Q: A glutamine on a helix of the target meets the antibody's backbone at the CDR-H2 loop. What surrounds it? The target is a peptidase A2 domain-containing protein from the Parcubacteria group, and the binder is an Fv, numbered sequentially along each chain.

Target: MKYRYTSFFPPDRTLKFIKKSIVSIEVFGPKDSKNFDALVDSGADCSLFNIQVAEVLGIDLSKARPARFTGISGQIDGYRLEKIKIKVDGLNESIKIPVCFIESPTVSLLLGQEGFFDQYRIRFEKDHDTFEITPAKK

Starting design: VH: EVQLVQSGAEVKKPGASVKVSCKASGYTFTSAAIHWVRQAPGQGLEWIGYIGLFLGIATYRRKFQGRVTMTADTSTSTVYMELSSLRSEDTAVYYCARRIYGRHYLDYWGQGTLVTVSS VL: DVQVTQSPSSLSASVGDRVTITCRSSQSVQFKPGIYLLSWYLHKPGKAPQLLIYEASTRASGVPDRFSGSGSGTDFTLTISSLQPEDFATYYCQQQRIPRITFGQGTKVEIK

The two are predicted to dock like this:
């Protein structure tokens, strides 16, 4: 399935708009699901979801494994669950991926290497304003 | 320099609602969550819930689910807690408290708001 | 839900005494090795609670060194090495393994 890059205007209007590889995904909780925009991020080791996604969907974090990330602006604590069900918009089947739920004022949803890139082949053609997501298994 | 300033004391009748405000200053408002904690006379501290400011979504203790609503106004750096269907057992001092994202403790607290529920 | 239970519920002590308060959680509050998500607060009537200790053993800014925290896993201790007049208060432990808080029932430290 092919998707277009999403354009964002930075707060400084003298800068050109930024294009990001964003796709709509359905995220499933135990009783409900909702659609969220997610950045396809080959630079992320694991998928990172804002912890409020778990709160909205009633995903129980009491059994989550603790995780701590360093880098960006210091340390960020998170809660790792191994089998979060998602469905990429435009694809027929859902998959389960490990997800680290983090507290962040800015991060929404990132789809990272572990799980997501293991199960999908991703082709980035930014010069054509497109990226493609296809099942890796054949 | 960090301050959480709460609205004044309230006297309510059973069955009414109360809305307490908490105005934050001295830090980046969106870098933290606001928790609400109460203490009834002769009782300990009781956690009510918190509101996260990224999506504006609150999480409530099950005991309060359905009676409490937390909201935020980022333009005034103010959080609100509304408790409905008041009972005499809801008589308490209500505190707002800050938790910096990524931390696991409440570092700054408001001065408290006494809510009295009497017939 | 993680429950925390304090002991004792109250105690009487004199200025200069060593005071020990314990807190036990119903499950481990370990985030990772060496990091335990348990905090201690001081609360006086008419005042807001004050953070004393976080991550089991780290003193908050401005907290005197007579306050110390220790413990791991499920069992934690707040120690006041030499009570001062301003230390007569109620003390609470608090856990937050996930963004849901539980307080202990409190330990009231009274003048003897």
């Amino acid at each position: 399935m092919k998707y277009r890059y999403t354009s964002f205007f930075p707060p400084d209007r003298t800068l050109k708009f930024i294009k990001k590889s964003i796709v709509s995904i359905e995220v499933f909780g135990p009783k409900d699901s909702k659609n969220f925009d997610a950045l396809v991020d080959s630079g992320a080791d694991c998928s990172l979801f804002n912890i409020q996604v778990a709160e909205v969907l009633g995903i129980d974090l009491s059994k989550a494994r603790p995780a701590r990330f360093t880098g960006i602006s210091g340390q960020i604590d998170g809660y790792r669950l191994e089998k979060i069900k998602i469905k990429v918009d435009g694809l027929n089947e859902s998959i389960k991926i490990p997800v680290c739920f983090i507290e962040s004022p800015t991060v929404s949803l990132l789809l990272g290497q572990e799980g997501f890139f293991d199960q999908y082949r991703i082709r980035f053609e930014k010069d054509h304003d497109t990226f493609e997501i296809t099942p890796a298994k054949k | 320099e960090v301050q959480l300033v709460q609205s004044g004391a309230e006297v309510k009748k059973p069955g009414a609602s109360v809305k307490v405000s908490c105005k934050a200053s001295g830090y980046t408002f969106t870098s933290a969550a606001i928790h609400w904690v109460r203490q009834a006379p002769g009782q300990g501290l009781e956690w009510i819930g918190y509101i996260g400011l990224f999506l504006g979504i609150a999480t409530y203790r099950r005991k309060f689910q359905g009676r409490v609503t937390m909201t935020a106004d980022t333009s005034t750096s103010t959080v609100y807690m509304e408790l409905s269907s008041l009972r005499s057992e809801d008589t308490a001092v209500y505190y707002c408290a800050r938790r910096i994202y990524g931390r696991h403790y409440l570092d700054y607290w408001g001065q408290g708001t006494l809510v009295t529920v009497s017939s | 839900d993680v429950q925390v239970t304090q002991s004792p519920s109250s105690l009487s002590a004199s200025v200069g005494d060593r005071v020990t308060i314990t807190c036990r959680s119903s499950q481990s509050v370990q985030f990772k090795p060496g990091i335990y998500l348990l905090s201690w607060y001081l609360h006086k009537p008419g005042k807001a609670p004050q953070l004393l200790i976080y991550e089991a053993s780290t003193r908050a800014s401005g907290v005197p060194d007579r306050f110390s925290g220790s413990g791991s896993g499920t069992d934690f201790t707040l120690t006041i090495s030499s009570l001062q007049p301003e230390d007569f208060a109620t003390y609470y432990c608090q856990q937050q393994r996930i963004p849901r808080i539980t307080f202990g029932q409190g330990t009231k430290v009274e003048i003897k």

A: That is target Q52, which shares its helix with I51, E55 and V56. The site also includes the target's E103 to S108 loop and a patch around P66, R68, D77 and Y79. All structures and binding outcomes here are predicted, not measured.

Q: Heavy-chain Y50 grazes target E55, and light-chain R97 hydrogen-bonds with target S62 and Y79. Tighter or looser binding after heavy-chain Y50F + light-chain R97S?

A: Far looser, by prediction. No reliable pose emerges, so contacts cannot show which mutation is responsible.

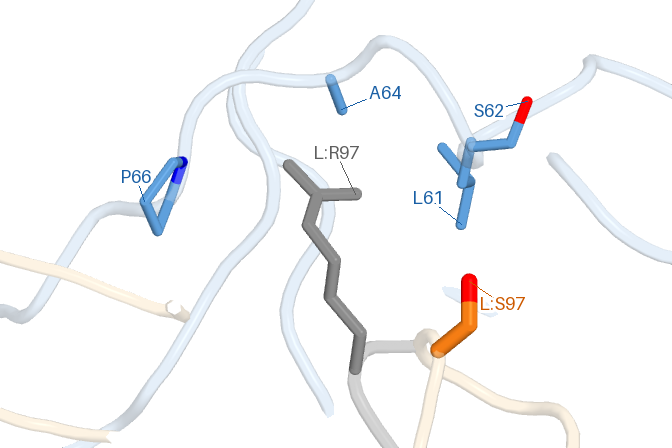
Light-chain R97S, overlaid on the earlier pose near target L61, S62 and P66, with the old side chain gray, the new one orange and target residues blue. Each close-up shows one of several predicted models, with close polar atoms joined by dashes; the text goes by what most predictions agree on, which may be fewer bonds.

Q: Heavy-chain F54 lies against target P105 to S108, and light-chain F31 against target P66 to R68 and D77. How does binding shift, if at all, with heavy-chain F54M + light-chain F31P?

A: It is computed to shift sharply downward, with no dependable placement of the binder. Losing both aromatic rings may remove too much packing.

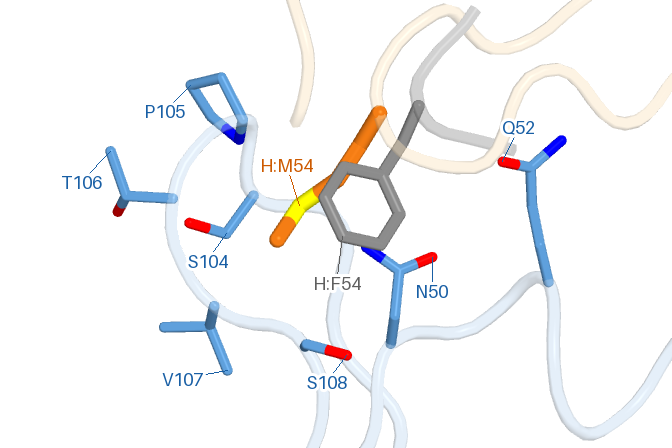
Heavy-chain F54M beside target N50, Q52 and S104 to S108.

Q: Back at the residues facing target E55, S62 and Y79, can heavy-chain Y50R + light-chain R97Y be regarded as beneficial?

A: No, it is predicted to be highly detrimental, and the pose is again uncertain. Both designs lacking light-chain R97 fare badly, but both also change heavy-chain Y50.

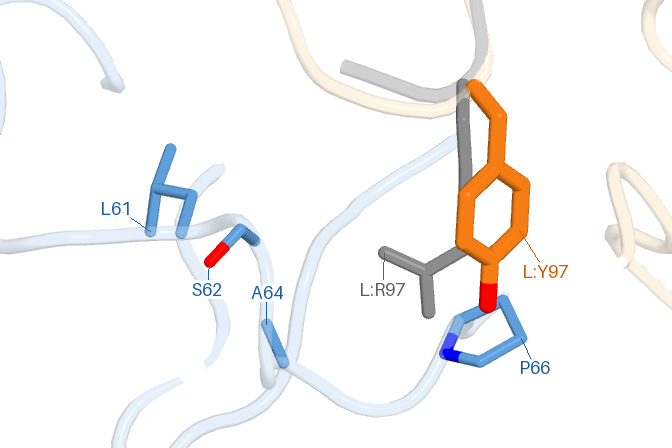
Light-chain R97Y, overlaid on the earlier pose near target L61, S62 and P66.

Q: Heavy-chain G102 makes a backbone hydrogen bond to target E103. Is binding enhanced by G102N?

A: Yes, predicted binding is enhanced, and this becomes the current lead. The asparagine keeps the same bond, so the contacts leave the gain unexplained.

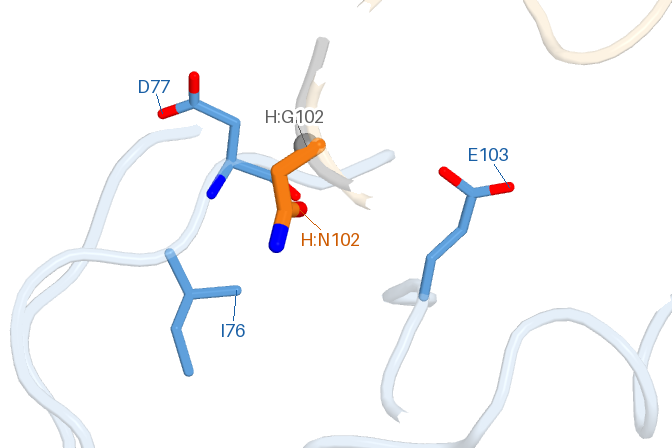
Heavy-chain G102N with target I76, D77 and E103.

Q: Heavy-chain Y101 rests on target E103, S104 and P105. Is the current lead predicted to bind more strongly with Y101D?

A: No, it is predicted to bind far more weakly. The aspartate only brushes P105, the pose moves, and heavy-chain L55 loses target Q52. Likely causes are the lost ring and repulsion from E103.

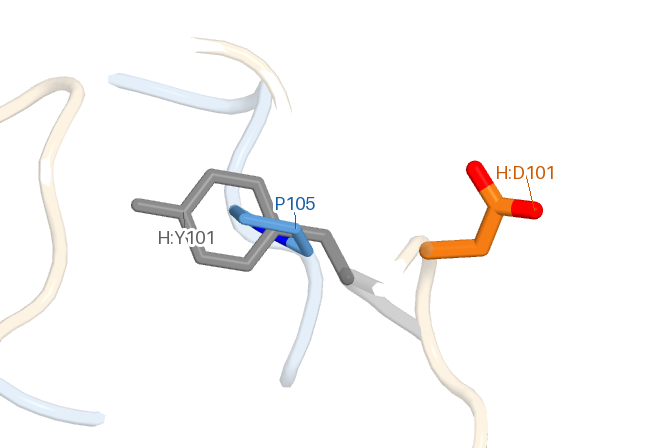
Heavy-chain Y101D near target P105, with the old binder overlaid on the new pose.

Q: Heavy-chain Y50 and L53 just reach target E55 and Q52, respectively. Tighter or looser after Y50N + L53T?

A: Much looser in the model. Neither new residue holds a contact, heavy-chain F54 loses target N50 and S108, and light-chain P99 loses target I51. The larger originals may support their neighbours.

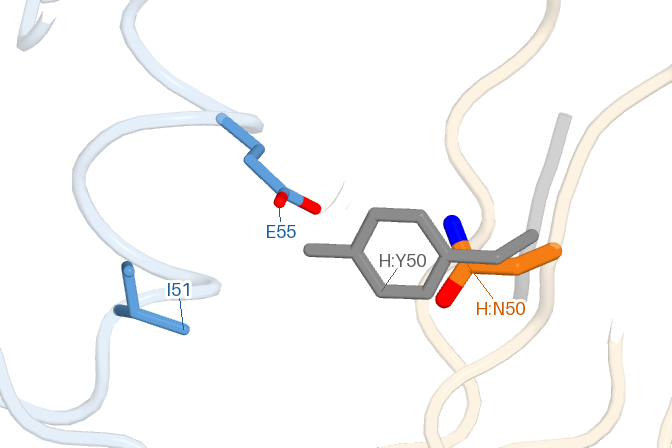
Heavy-chain Y50N with target I51 and E55.

Q: Heavy-chain Y101 covers target E103 to P105, and light-chain P99 touches target I51 and Y79. How does binding shift with heavy-chain Y101R + light-chain P99V?

A: The predicted shift is downward. The arginine keeps tyrosine's partners, and the valine meets target I51 and E55. Heavy-chain G52 and L55 lose their backbone bonds to target Q52, which may account for the drop.

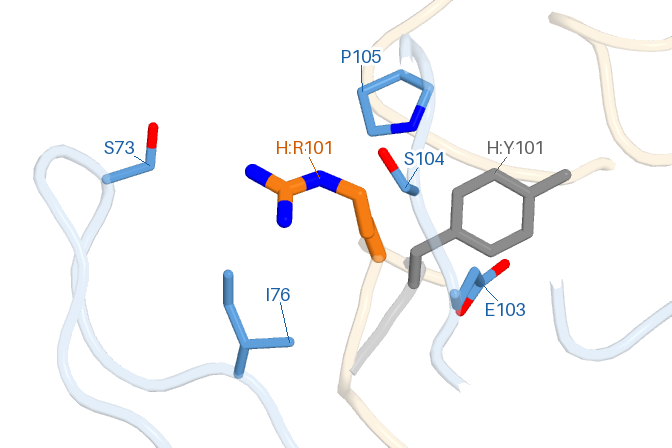
Heavy-chain Y101R with target I76 and E103 to P105.

Q: Heavy-chain L53 skims target Q52, while light-chain I98 sits against target L61, S62 and Y79. Is heavy-chain L53W + light-chain I98F beneficial?

A: No, it is predicted to be about neutral, and the current lead stays. The tryptophan still only skims Q52, and the phenylalanine contacts target I51, E55, Y79 and E103. Losses may offset that packing: heavy-chain G52 lets go of Q52, and heavy-chain F54 of target P105 and T106.

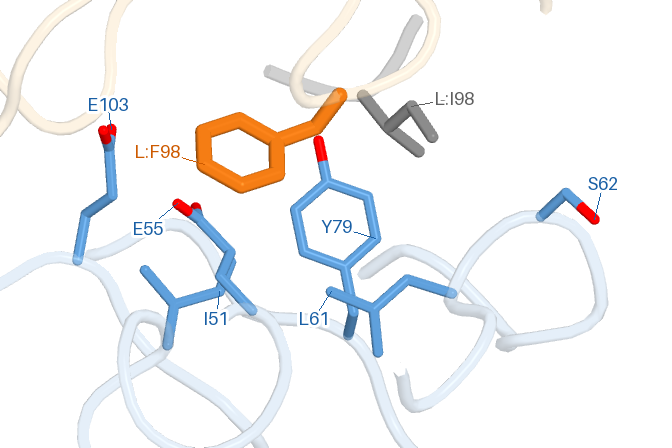
Light-chain I98F among target I51, E55, L61, Y79 and E103.

Q: Heavy-chain I57 lies on target Q52, E55 and V56, with a backbone bond to Q52, and heavy-chain N102 bonds to target E103. Does I57Y + N102E enhance binding?

A: No, modelled binding is diminished. The tyrosine trades E55 for target K34, and the glutamate loses the bond to E103, plausibly through charge repulsion. Heavy-chain G52 and L55 also lose their bonds to Q52, so either mutation could be responsible.

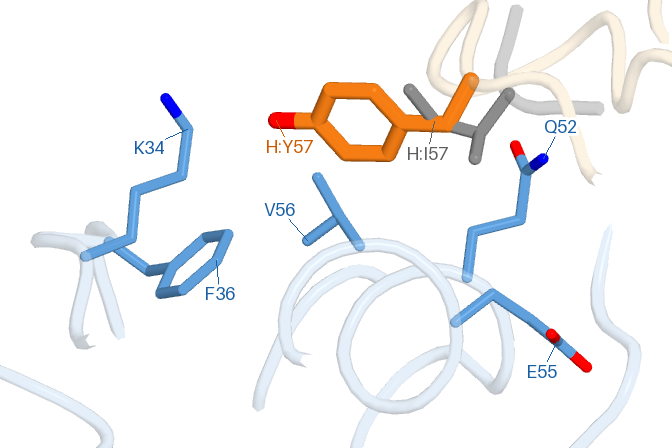
Heavy-chain I57Y with target K34, Q52, E55 and V56.

Q: Heavy-chain L55 holds target Q52 through packing and a backbone hydrogen bond. Is L55S predicted to bind more strongly?

A: No, far weaker binding is expected. Serine hydrogen-bonds to Q52, but the packing goes, as do the backbone bonds from this position and heavy-chain G52. Leucine's bulk probably helps seat the loop.

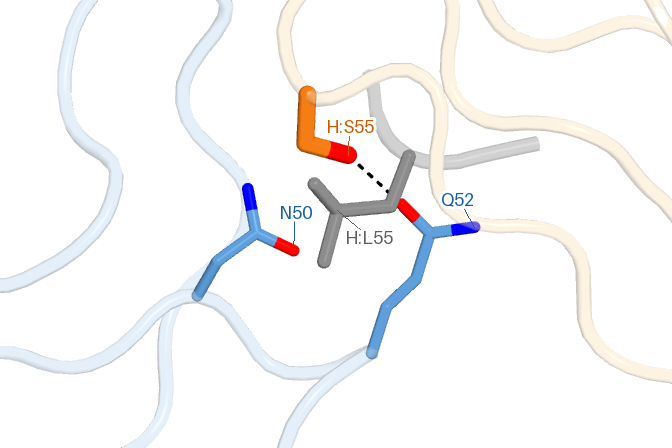
Heavy-chain L55S beside target N50 and Q52.

Q: Heavy-chain G52 bonds to target Q52 through its backbone. Tighter or looser after G52Y?

A: Looser, as computed. Tyrosine keeps that bond, touches target I51, Q52 and E103, and bonds to the backbone of target S104. However, heavy-chain I57 loses its bond to Q52, suggesting that the ring disturbs the loop's fit.

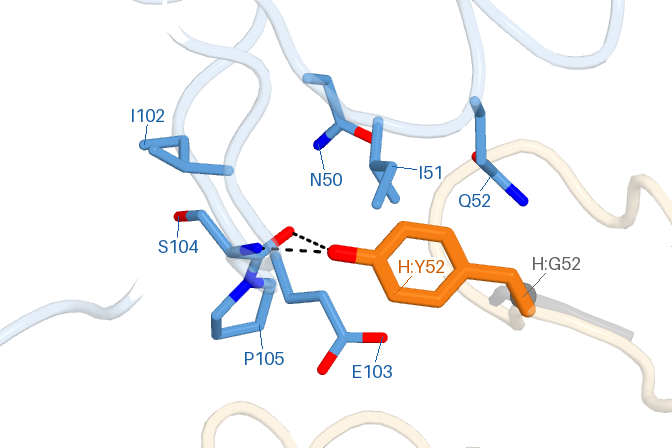
Heavy-chain G52Y with target I51, Q52, E103 and S104.

Q: Light-chain K32 sits near the similarly charged target R68, and light-chain L37 has no lasting contact. How does binding shift with K32F + L37R?

A: It shifts upward in the prediction, and both mutations join heavy-chain G102N in the current lead. The phenylalanine spreads over target P66, A67, R68 and D77, while the arginine forms a salt bridge with D77 and a hydrogen bond to target Y79. Relieved repulsion, new packing and charge pairing could all contribute.

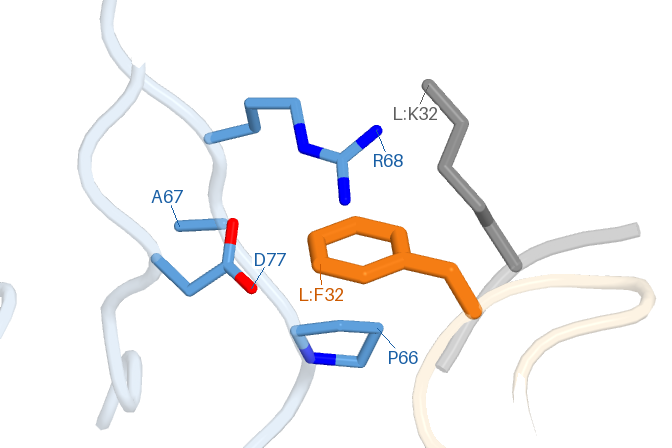
Light-chain K32F with target P66, A67, R68 and D77.

Q: Heavy-chain Y50 now brushes target I51 and E55, and light-chain P99 rests on target I51 and Y79. Can heavy-chain Y50K + light-chain P99L be regarded as beneficial?

A: Yes, it is predicted to be beneficial and becomes the current lead. Lysine forms a salt bridge with E55, and leucine fits against target I51, E55 and L61. Both seem to suit this acidic and hydrophobic patch, but neither is tested alone, and the similar arginine and valine appear in poorer designs with other partners.

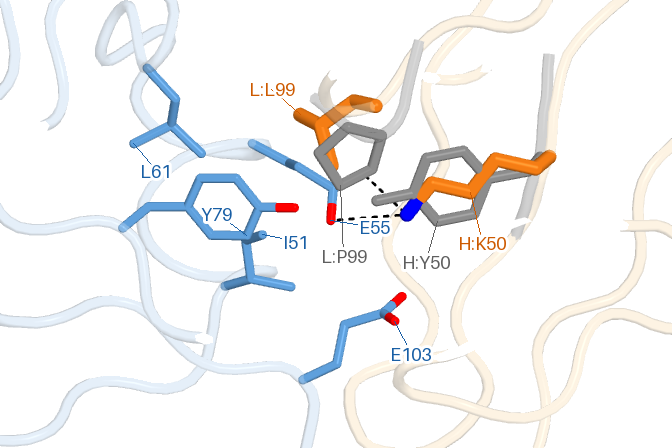
Light-chain P99L and heavy-chain Y50K with target I51, E55, L61 and Y79.

Q: Heavy-chain F54 covers target P105 to S108, and heavy-chain L55 touches target N50 and Q52. Is binding enhanced by F54H + L55T?

A: No, predicted binding is greatly diminished. Histidine keeps only P105. Threonine still touches and hydrogen-bonds to Q52, but loses N50 and the backbone bond. Smaller, more polar side chains seem to fit this surface poorly.

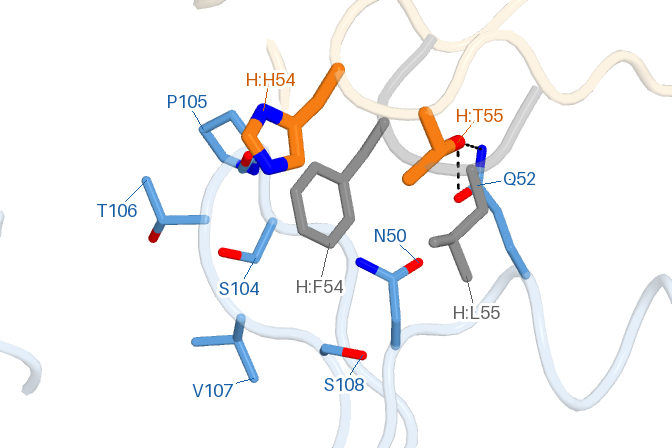
Heavy-chain F54H + L55T with target N50, Q52 and S104 to S108.

Q: Which design is best overall?

A: The one with heavy-chain Y50K + G102N and light-chain K32F + L37R + P99L. It is predicted to bind far better than the start, and its interface is modelled with confidence.

Final design: VH: EVQLVQSGAEVKKPGASVKVSCKASGYTFTSAAIHWVRQAPGQGLEWIGKIGLFLGIATYRRKFQGRVTMTADTSTSTVYMELSSLRSEDTAVYYCARRIYNRHYLDYWGQGTLVTVSS VL: DVQVTQSPSSLSASVGDRVTITCRSSQSVQFFPGIYRLSWYLHKPGKAPQLLIYEASTRASGVPDRFSGSGSGTDFTLTISSLQPEDFATYYCQQQRILRITFGQGTKVEIK

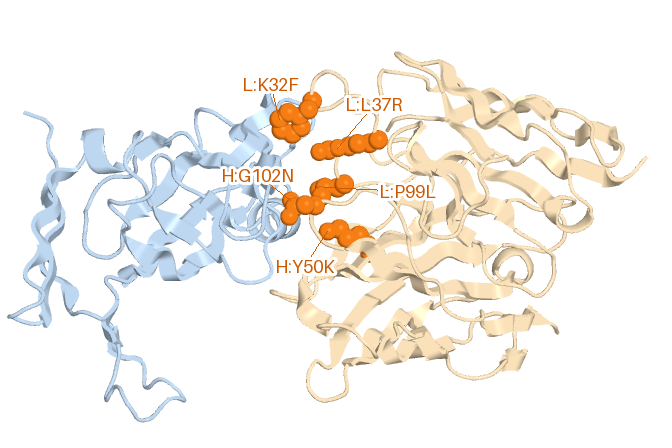
The final complex, with the target pale blue, the binder pale orange and the side chains changed from the start as orange spheres.

Q: What does this target want from a binder?

A: The predictions favor backbone hydrogen bonds from heavy-chain L55, G56 and I57 to target Q52, with leucine's bulk kept at L55. They favor aromatic heavy-chain F54 and Y101 on the target loop around P105, and neutral heavy-chain N102 beside target E103. In the best design, positive side chains meet the target's acids: heavy-chain K50 at E55, heavy-chain R99 at E103 and light-chain R37 at D77. Hydrophobic light-chain F31 and F32 cover the area around target P66, while light-chain I98 and L99 cover target I51, L61 and Y79.

The predictions argue against acids facing target E103, small polar residues at heavy-chain 55, and a bulky ring replacing heavy-chain G52. Extra contacts seem to be of little use when they disturb the fit around target Q52.